# Reshaping an antibody Fv against a periplasmic heavy metal sensor

Our target is a periplasmic heavy metal sensor from Prevotellaceae.

Target sequence: MNKTCVQRMITLFIGLLLTEILAAQPKEGFDPERFQADLEQFITAEAVLTAQEAAIFFPVYREMRKEQYAIFGQMKRYRFTDVTDDKASHKAIEEKDKLDIQIKELQQKYHDKFMKLLPAGKVLKIIKAEDKFHRQAFRRMAKRKPH

Starting Fv, numbered sequentially along each chain: VH: EVQLVESGGGLIQPGGSLRLSCVVSGFPLSMYMNSWIRQAPGKGLEWVSVILFDGRARYADSVKGRFTISRDSSQNTLYLQMNSLRAEDTAVYYCARSQLYIDAWGQGTLVTVSS VL: DIQMTQSPSPLSASVGDRVTITCQASQDIKQELNWYQQKPGKAPKLLIHDATKLHAGVPSRFSGSGSGTDFTFTISSLQPEDIATYYCQQDYSNIYTFGGGTKVEIK

Structure prediction before any mutation:
Amino acid sequence: MNKTCVQRMITLFIGLLLTEILAAQPKEGFDPERFQADLEQFITAEAVLTAQEAAIFFPVYREMRKEQYAIFGQMKRYRFTDVTDDKASHKAIEEKDKLDIQIKELQQKYHDKFMKLLPAGKVLKIIKAEDKFHRQAFRRMAKRKPH
Amino acid sequence: EVQLVESGGGLIQPGGSLRLSCVVSGFPLSMYMNSWIRQAPGKGLEWVSVILFDGRARYADSVKGRFTISRDSSQNTLYLQMNSLRAEDTAVYYCARSQLYIDAWGQGTLVTVSS
Amino acid sequence: DIQMTQSPSPLSASVGDRVTITCQASQDIKQELNWYQQKPGKAPKLLIHDATKLHAGVPSRFSGSGSGTDFTFTISSLQPEDIATYYCQQDYSNIYTFGGGTKVEIK
Repeated sequence: MNKTCVQRMITLFIGLLLTEILAAQPKEGFDPERFQADLEQFITAEAVLTAQEAAIFFPVYREMRKEQYAIFGQMKRYRFTDVTDDKASHKAIEEKDKLDIQIKELQQKYHDKFMKLLPAGKVLKIIKAEDKFHRQAFRRMAKRKPH
Repeated sequence: EVQLVESGGGLIQPGGSLRLSCVVSGFPLSMYMNSWIRQAPGKGLEWVSVILFDGRARYADSVKGRFTISRDSSQNTLYLQMNSLRAEDTAVYYCARSQLYIDAWGQGTLVTVSS
Repeated sequence: DIQMTQSPSPLSASVGDRVTITCQASQDIKQELNWYQQKPGKAPKLLIHDATKLHAGVPSRFSGSGSGTDFTFTISSLQPEDIATYYCQQDYSNIYTFGGGTKVEIK
């Protein structure tokens, strides 16, 4: 597995995890709508999207994000399973693995949809911009003091 | 209200040429991919052509080299130029729009290719 | 070319029956399949997109399932207004292909 493949796996989970963590914190300056707007602005600038390209792309992108959060939210049962209960733990592992596969299948599905809307080279620039945004957001968060 | 209105159909002899128009309203043409689909009398639907968001065109093998799809976004009009017409091109021609899937159709215009 | 094979054709059923139409693609098209209804003398109308997603305003008695190469369209309880020809259509690669159609008639 090369560095690029590992980075994409880490960035996807980091992006989903960051959004869930920030949304779960007390409301001290975090605005999920502003975070989404900053992400879209960054993608637009970094991937050099025209106004028409952005108007075509972002509605479908937001649909993907909504579905991703719905799947990611189902992972709550895994987090609260009592590890001393072997039968419940076995089932929680099976559910987690199924949800992880669903997240990757969803990503593939929407990448195919993006390529219907835009040339594949533009779609690749968008994917790289998203990865960069999440890496930068994670580094800024990691430098802050814990709550 | 979303509307697509085809025109330009009629009776033409084999080997002739015809240009179909589709005037759209309720949406900007450039924000959708636009297609022509035809249906021969008593037959099923057959895709003919699509123009993509960036202006690239695709054609069914049966019409490639004879038909040309184009659009004028300032007039909200899609065109199909049909050359070297054959009897098997006789059909109702529909225009349609899509972003990911076709979600609106016109009512069609009849093209009859007969001697 | 992605070929779409649709069955049965035609289909006769009674009001209230469960109606099932199948569609097979010649290659894996994932979930890039749509279902259309066409009544005589009218343009086709979208019922289902992405194999399973009901288009806005479409009655819930219509449903779709499947992925890959095998797809199913179902009317849970046939109504008189459902007499029409039904088409599957793939849009996997911006080259569209329709199934041959299934004419649904009342016995």

Every structure and binding effect we discuss is computed, and none is measured.

## 1. Heavy-chain S30I + F53S

We begin in the heavy chain, where S30 hydrogen-bonds through its backbone to target Q52, and F53 rests against target I56 and L117. Predicted binding after S30I + F53S is far weaker. No reliable bound arrangement emerges, so the starting design remains our baseline. Taking a large ring off two hydrophobic residues is a plausible cause, though we cannot separate the changes.

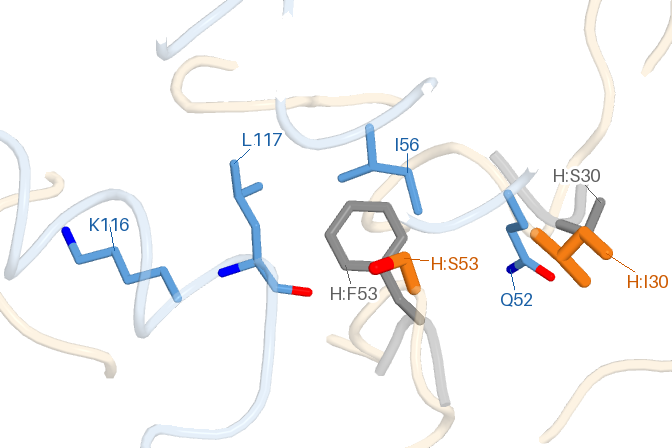
Heavy-chain S30I + F53S near target Q52, I56, K116 and L117, with old side chains gray, new ones orange and target residues blue. In every panel, a dashed line is a polar contact in that particular model; a bond that most other predictions lack is treated as absent in the text.

## 2. Heavy-chain F53V + light-chain Q31T

Now valine replaces the ring on target I56 and L117, while threonine replaces a glutamine that grazes target K109. If these changes are introduced, the predicted verdict is severe impairment. The Fv cannot be placed with confidence. Valine is hydrophobic but may be too short for this patch, and the light-chain change could also contribute.

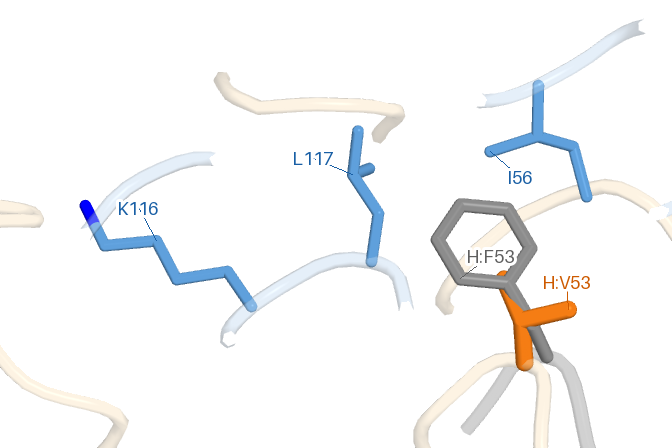
Heavy-chain F53V near target I56, K116 and L117.

## 3. Light-chain K53N + Y92H

Light-chain K53 forms a salt bridge with target E67 but also sits near the like-charged target K109. Light-chain Y92 only brushes target K116. K53N + Y92H makes predicted binding weaker.

The asparagine finds no lasting partner, and the histidine stays marginal. Meanwhile, light-chain E32 loses its bridge to target K113 and lies near the acidic target D112. Poorer charge pairing may explain the decline.

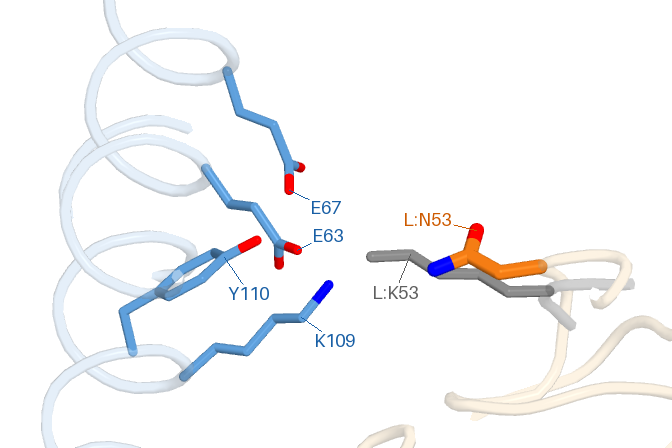
Light-chain K53N near target E63, E67, K109 and Y110.

## 4. Light-chain K30R + E32L

Look at the salt bridges in CDR-L1: K30 pairs with target D112, and E32 with target K113 and K116. The binder bearing K30R + E32L is predicted to perform much like the baseline, and is not kept.

Arginine retains the bridge, lies against target Q108 and K109, and hydrogen-bonds to Q108. Leucine gives up glutamate's bridges for packing against target K109 and K113. Gains and losses may be cancelling.

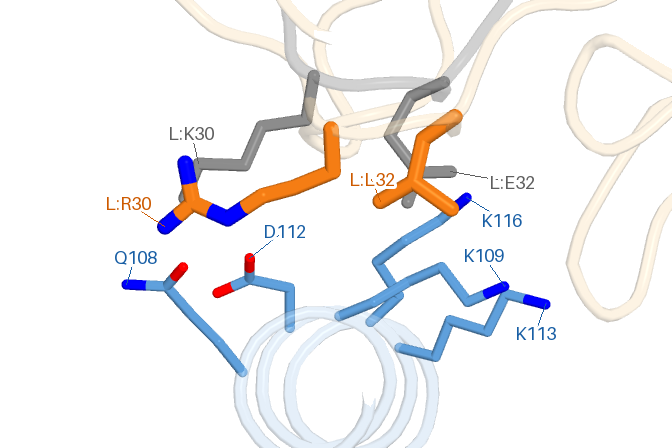
Light-chain K30R + E32L near target Q108, K109, D112, K113 and K116.

## 5. Light-chain K30R

What about changing only the lysine that pairs with target D112? Compared with the baseline, the binder carrying K30R shows a gain in predicted affinity, and becomes our new baseline.

Arginine keeps the salt bridge and reaches target Q108, so its longer, flat-ended side chain probably suits this helix. Elsewhere, heavy-chain L100 gains a backbone hydrogen bond to target K116, while light-chain K53 loses its bridge to target E67 and light-chain N94 its packing against target K116. We can also infer that E32L offset this benefit in the previous variant.

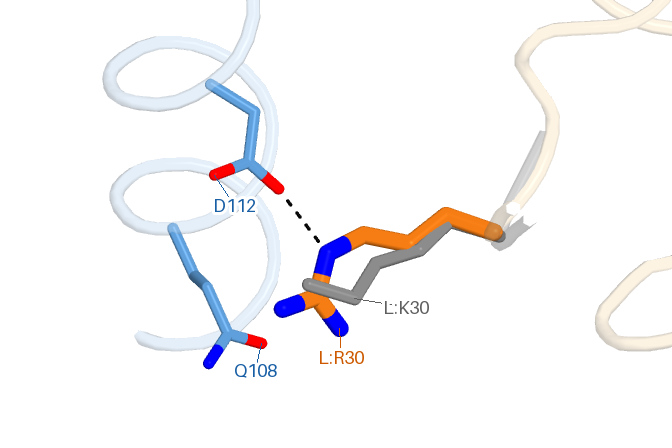
Light-chain K30R near target Q108 and D112.

## 6. Heavy-chain S30H + light-chain N94Y

Heavy-chain S30 has its backbone bond to target Q52, and light-chain N94, in CDR-L3, hydrogen-bonds to the backbone of target K116. For this variant, the modelled interface binds worse.

Histidine keeps the bond and adds packing on target Q52. Tyrosine leans on target K116 and bonds to the backbone of target M115 instead. Heavy-chain L100 loses its backbone bond, but these contacts do not clearly explain the result.

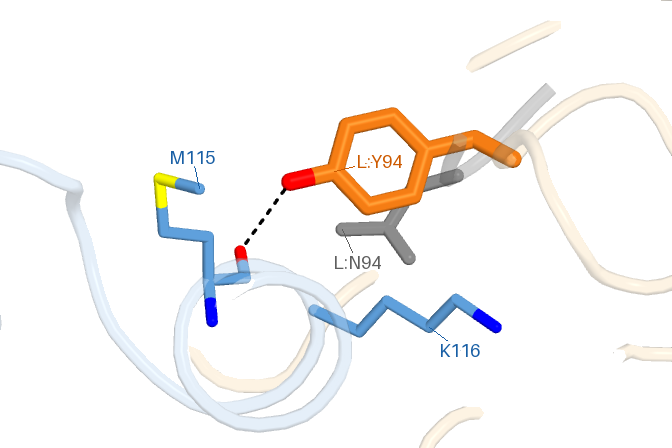
Light-chain N94Y near target M115 and K116.

## 7. Heavy-chain M33E + light-chain D91Y

Both positions face target K116. Heavy-chain M33 hardly reaches it, whereas light-chain D91 holds it with a salt bridge and a backbone hydrogen bond. Computed binding after M33E + D91Y is much weaker, with no dependable complex to inspect. A bulky neutral ring may deprive the lysine of an important partner, or the new glutamate may be costly to bury.

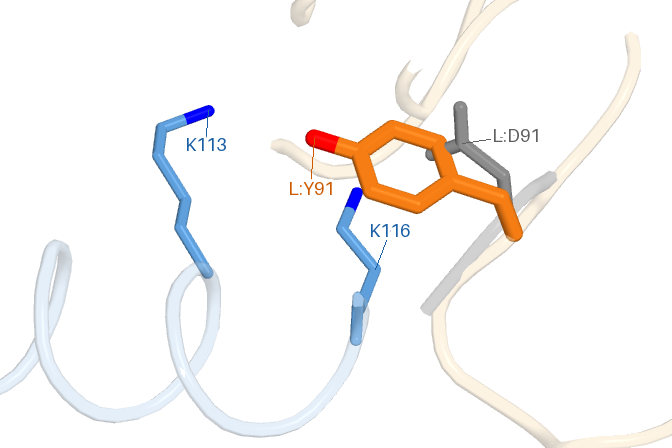
Light-chain D91Y, laid onto the earlier design's pose, near target K113 and K116.

## 8. Heavy-chain M31L + light-chain E32D

Heavy-chain M31, in CDR-H1, covers target A55 and I56, and light-chain E32 bridges to target K113 and K116. If we introduce M31L + E32D, the computed verdict is impairment.

Yet both new residues keep those partners. Light-chain D50 and K53 even gain bridges to target K109 and E67, respectively, although heavy-chain L100 loses its backbone bond. The cause is unclear, and added salt bridges evidently do not guarantee a better prediction.

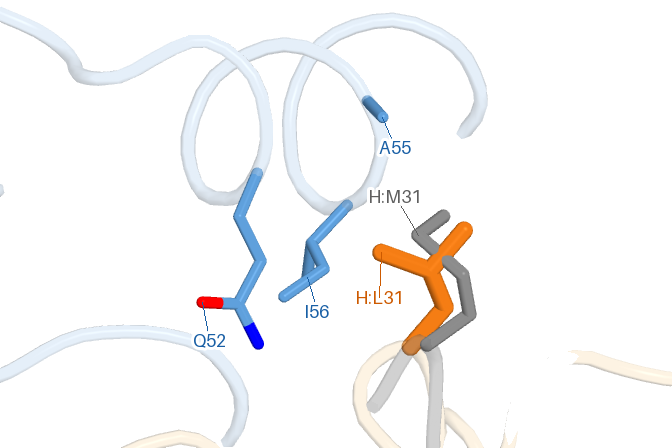
Heavy-chain M31L near target Q52, A55 and I56.

## 9. Heavy-chain F53Y + light-chain R30Y

Here we add a hydroxyl to the ring on target I56 and L117, and replace the arginine that meets target Q108 and D112. F53Y + R30Y makes expected binding far weaker, leaving no trustworthy geometry. Tyrosine cannot reproduce arginine's salt bridge, and a hydroxyl may fit poorly at the hydrophobic patch. Either or both could be responsible.

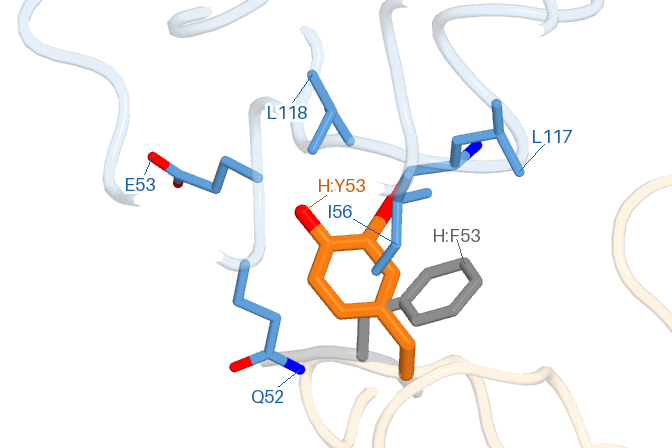
Heavy-chain F53Y near target Q52, E53, I56, L117 and L118.

## 10. Heavy-chain F53E

This time the CDR-H2 phenylalanine on target I56 and L117 changes alone. The binder bearing F53E is predicted to underperform the baseline by a wide margin, and its placement becomes uncertain. Now we can assign the loss to one position. A charged carboxylate is probably a poor substitute for a ring covering nonpolar side chains.

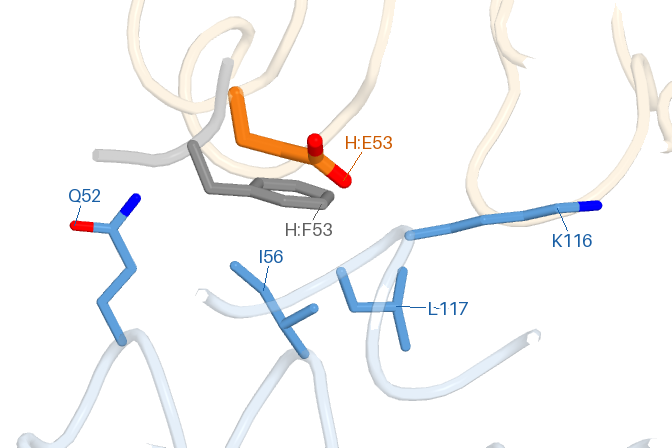
Heavy-chain F53E near target Q52, I56, K116 and L117.

## 11. Light-chain E32H + N94K

Recall that light-chain E32 pairs with target K113 and K116, while light-chain N94 bonds to that second lysine's backbone. Compared with the baseline, the binder carrying E32H + N94K shows essentially no change in predicted affinity, so the baseline stands.

Histidine nestles against target K109, D112 and K113 and hydrogen-bonds to D112. The new lysine rests on target K116, and light-chain D50 gains a bridge to target K109. These contacts may compensate for the lost bridges and hydrogen bonds.

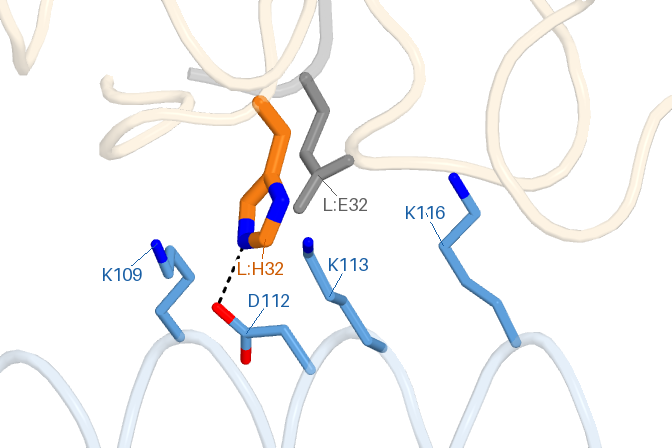
Light-chain E32H near target K109, D112, K113 and K116.

## 12. Heavy-chain M33E + R56W

Heavy-chain M33 skims target K116, and heavy-chain R56, in CDR-H2, just reaches target P119 in a loop. For the M33E + R56W variant, the modelled interface binds far worse, and we have no credible arrangement to read contacts from. M33E has now appeared in two large losses, which casts suspicion on a charge there, but neither variant isolates it.

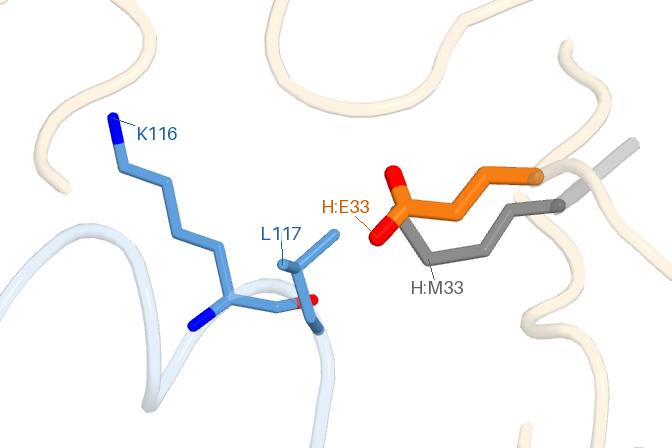
Heavy-chain M33E near target K116 and L117.

## 13. Heavy-chain L52R + light-chain E32N

Heavy-chain L52, in CDR-H2, has no consistent target contact, while light-chain E32 still bridges to target K113 and K116. Predicted binding after L52R + E32N is stronger, and both changes enter the baseline.

Arginine hydrogen-bonds to the backbone of target M115. Asparagine lies against target K116 and hydrogen-bonds to it and to target D112. Heavy-chain L100 and light-chain D91 lose their backbone bonds to target K116.

Why might this trade help? Carbonyls near a helix's end often have room for a donor such as arginine. An amide both donates and accepts, which suits neighboring opposite charges. We cannot say which change matters more.

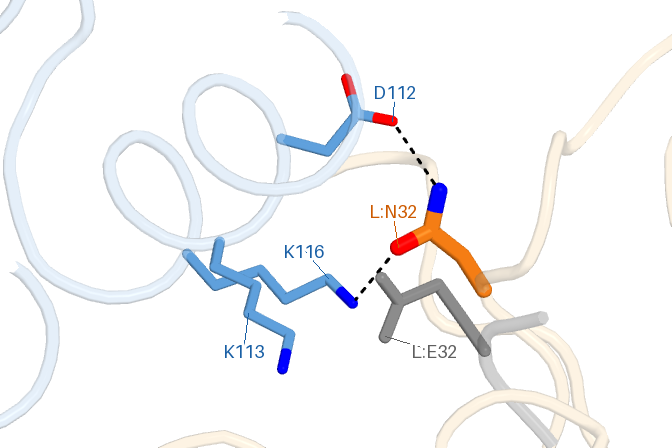
Light-chain E32N near target D112, K113 and K116.

## 14. Light-chain N32F + Y92R

Light-chain N32 now links target D112 and K116, and light-chain Y92 lightly touches that same aspartate. If N32F + Y92R is introduced, the expected verdict for binding is impairment.

Phenylalanine presses against target D112, K113 and K116, while arginine makes only glancing contact. The backbone bonds from heavy-chain L100 and light-chain D91 return. Even so, nonpolar packing may not repay the loss of asparagine's hydrogen bonds on this charged surface, and Y92R may carry its own cost.

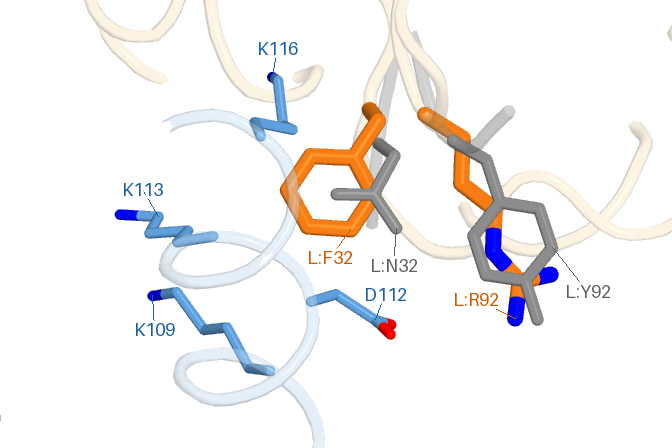
Light-chain N32F + Y92R near target K109, D112, K113 and K116.

## 15. Heavy-chain N34H + Q99Y

Heavy-chain N34 makes no stable target contact, and heavy-chain Q99, in CDR-H3, only grazes target L117. The binder bearing N34H + Q99Y is predicted to outperform the baseline, and we keep both changes.

Tyrosine spreads across target I56, V60 and L117 and hydrogen-bonds to the I56 backbone, while histidine finds no regular target partner. Fuller coverage of the hydrophobic patch is the likely explanation, although an indirect effect of N34H remains possible.

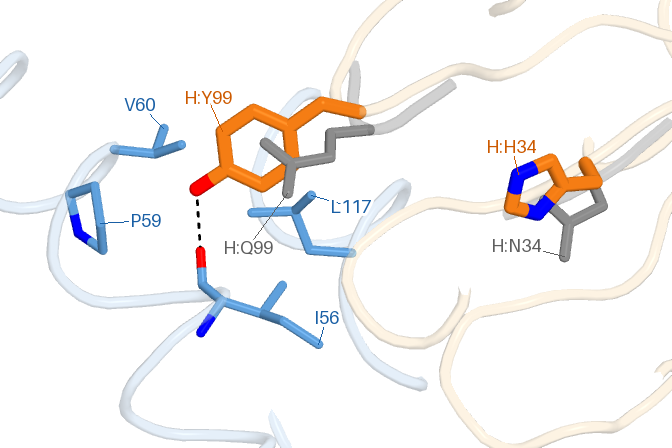
Heavy-chain N34H + Q99Y shown with target I56, P59, V60 and L117.

## What this target wants from a binder

Our best design combines heavy-chain N34H + L52R + Q99Y with light-chain K30R + E32N. It is predicted to bind far better than the start, with moderate confidence in the modelled interface.

Final sequence: VH: EVQLVESGGGLIQPGGSLRLSCVVSGFPLSMYMHSWIRQAPGKGLEWVSVIRFDGRARYADSVKGRFTISRDSSQNTLYLQMNSLRAEDTAVYYCARSYLYIDAWGQGTLVTVSS VL: DIQMTQSPSPLSASVGDRVTITCQASQDIRQNLNWYQQKPGKAPKLLIHDATKLHAGVPSRFSGSGSGTDFTFTISSLQPEDIATYYCQQDYSNIYTFGGGTKVEIK

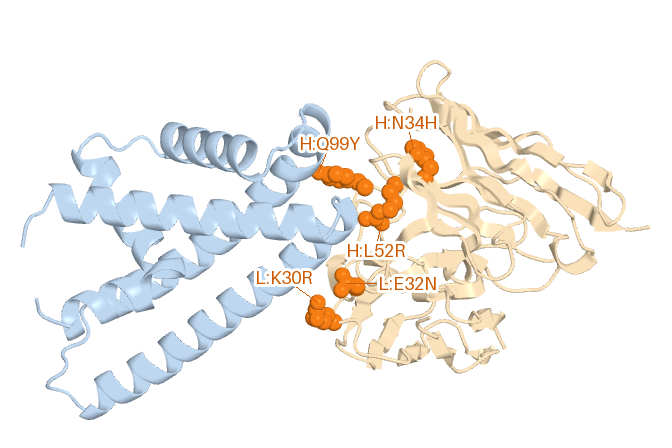
The whole final complex, with the target pale blue, the binder pale orange and side chains that differ from the start as orange spheres.

So what do we take away? First, the predictions favor generous hydrophobic coverage of target A55, I56, V60 and L117, supplied by heavy-chain M31, F53, Y99 and L100. Every variant that replaces F53 fares far worse, though only glutamate is tried alone.

Second, they favor matched partners along the charged helix: light-chain R30 for target D112, light-chain D50 for target K113, and light-chain D91 for target K116. Between target D112 and K116, the best design uses the neutral amide of light-chain N32. It arrives together with heavy-chain R52, a long donor that reaches the backbone of target M115 and K116 in the final model.

Third, the predictions argue against a purely hydrophobic residue at light-chain position 32. On the evidence of paired changes, they also discourage glutamate at heavy-chain position 33 and tyrosine in place of the charges at light-chain positions 30 and 91.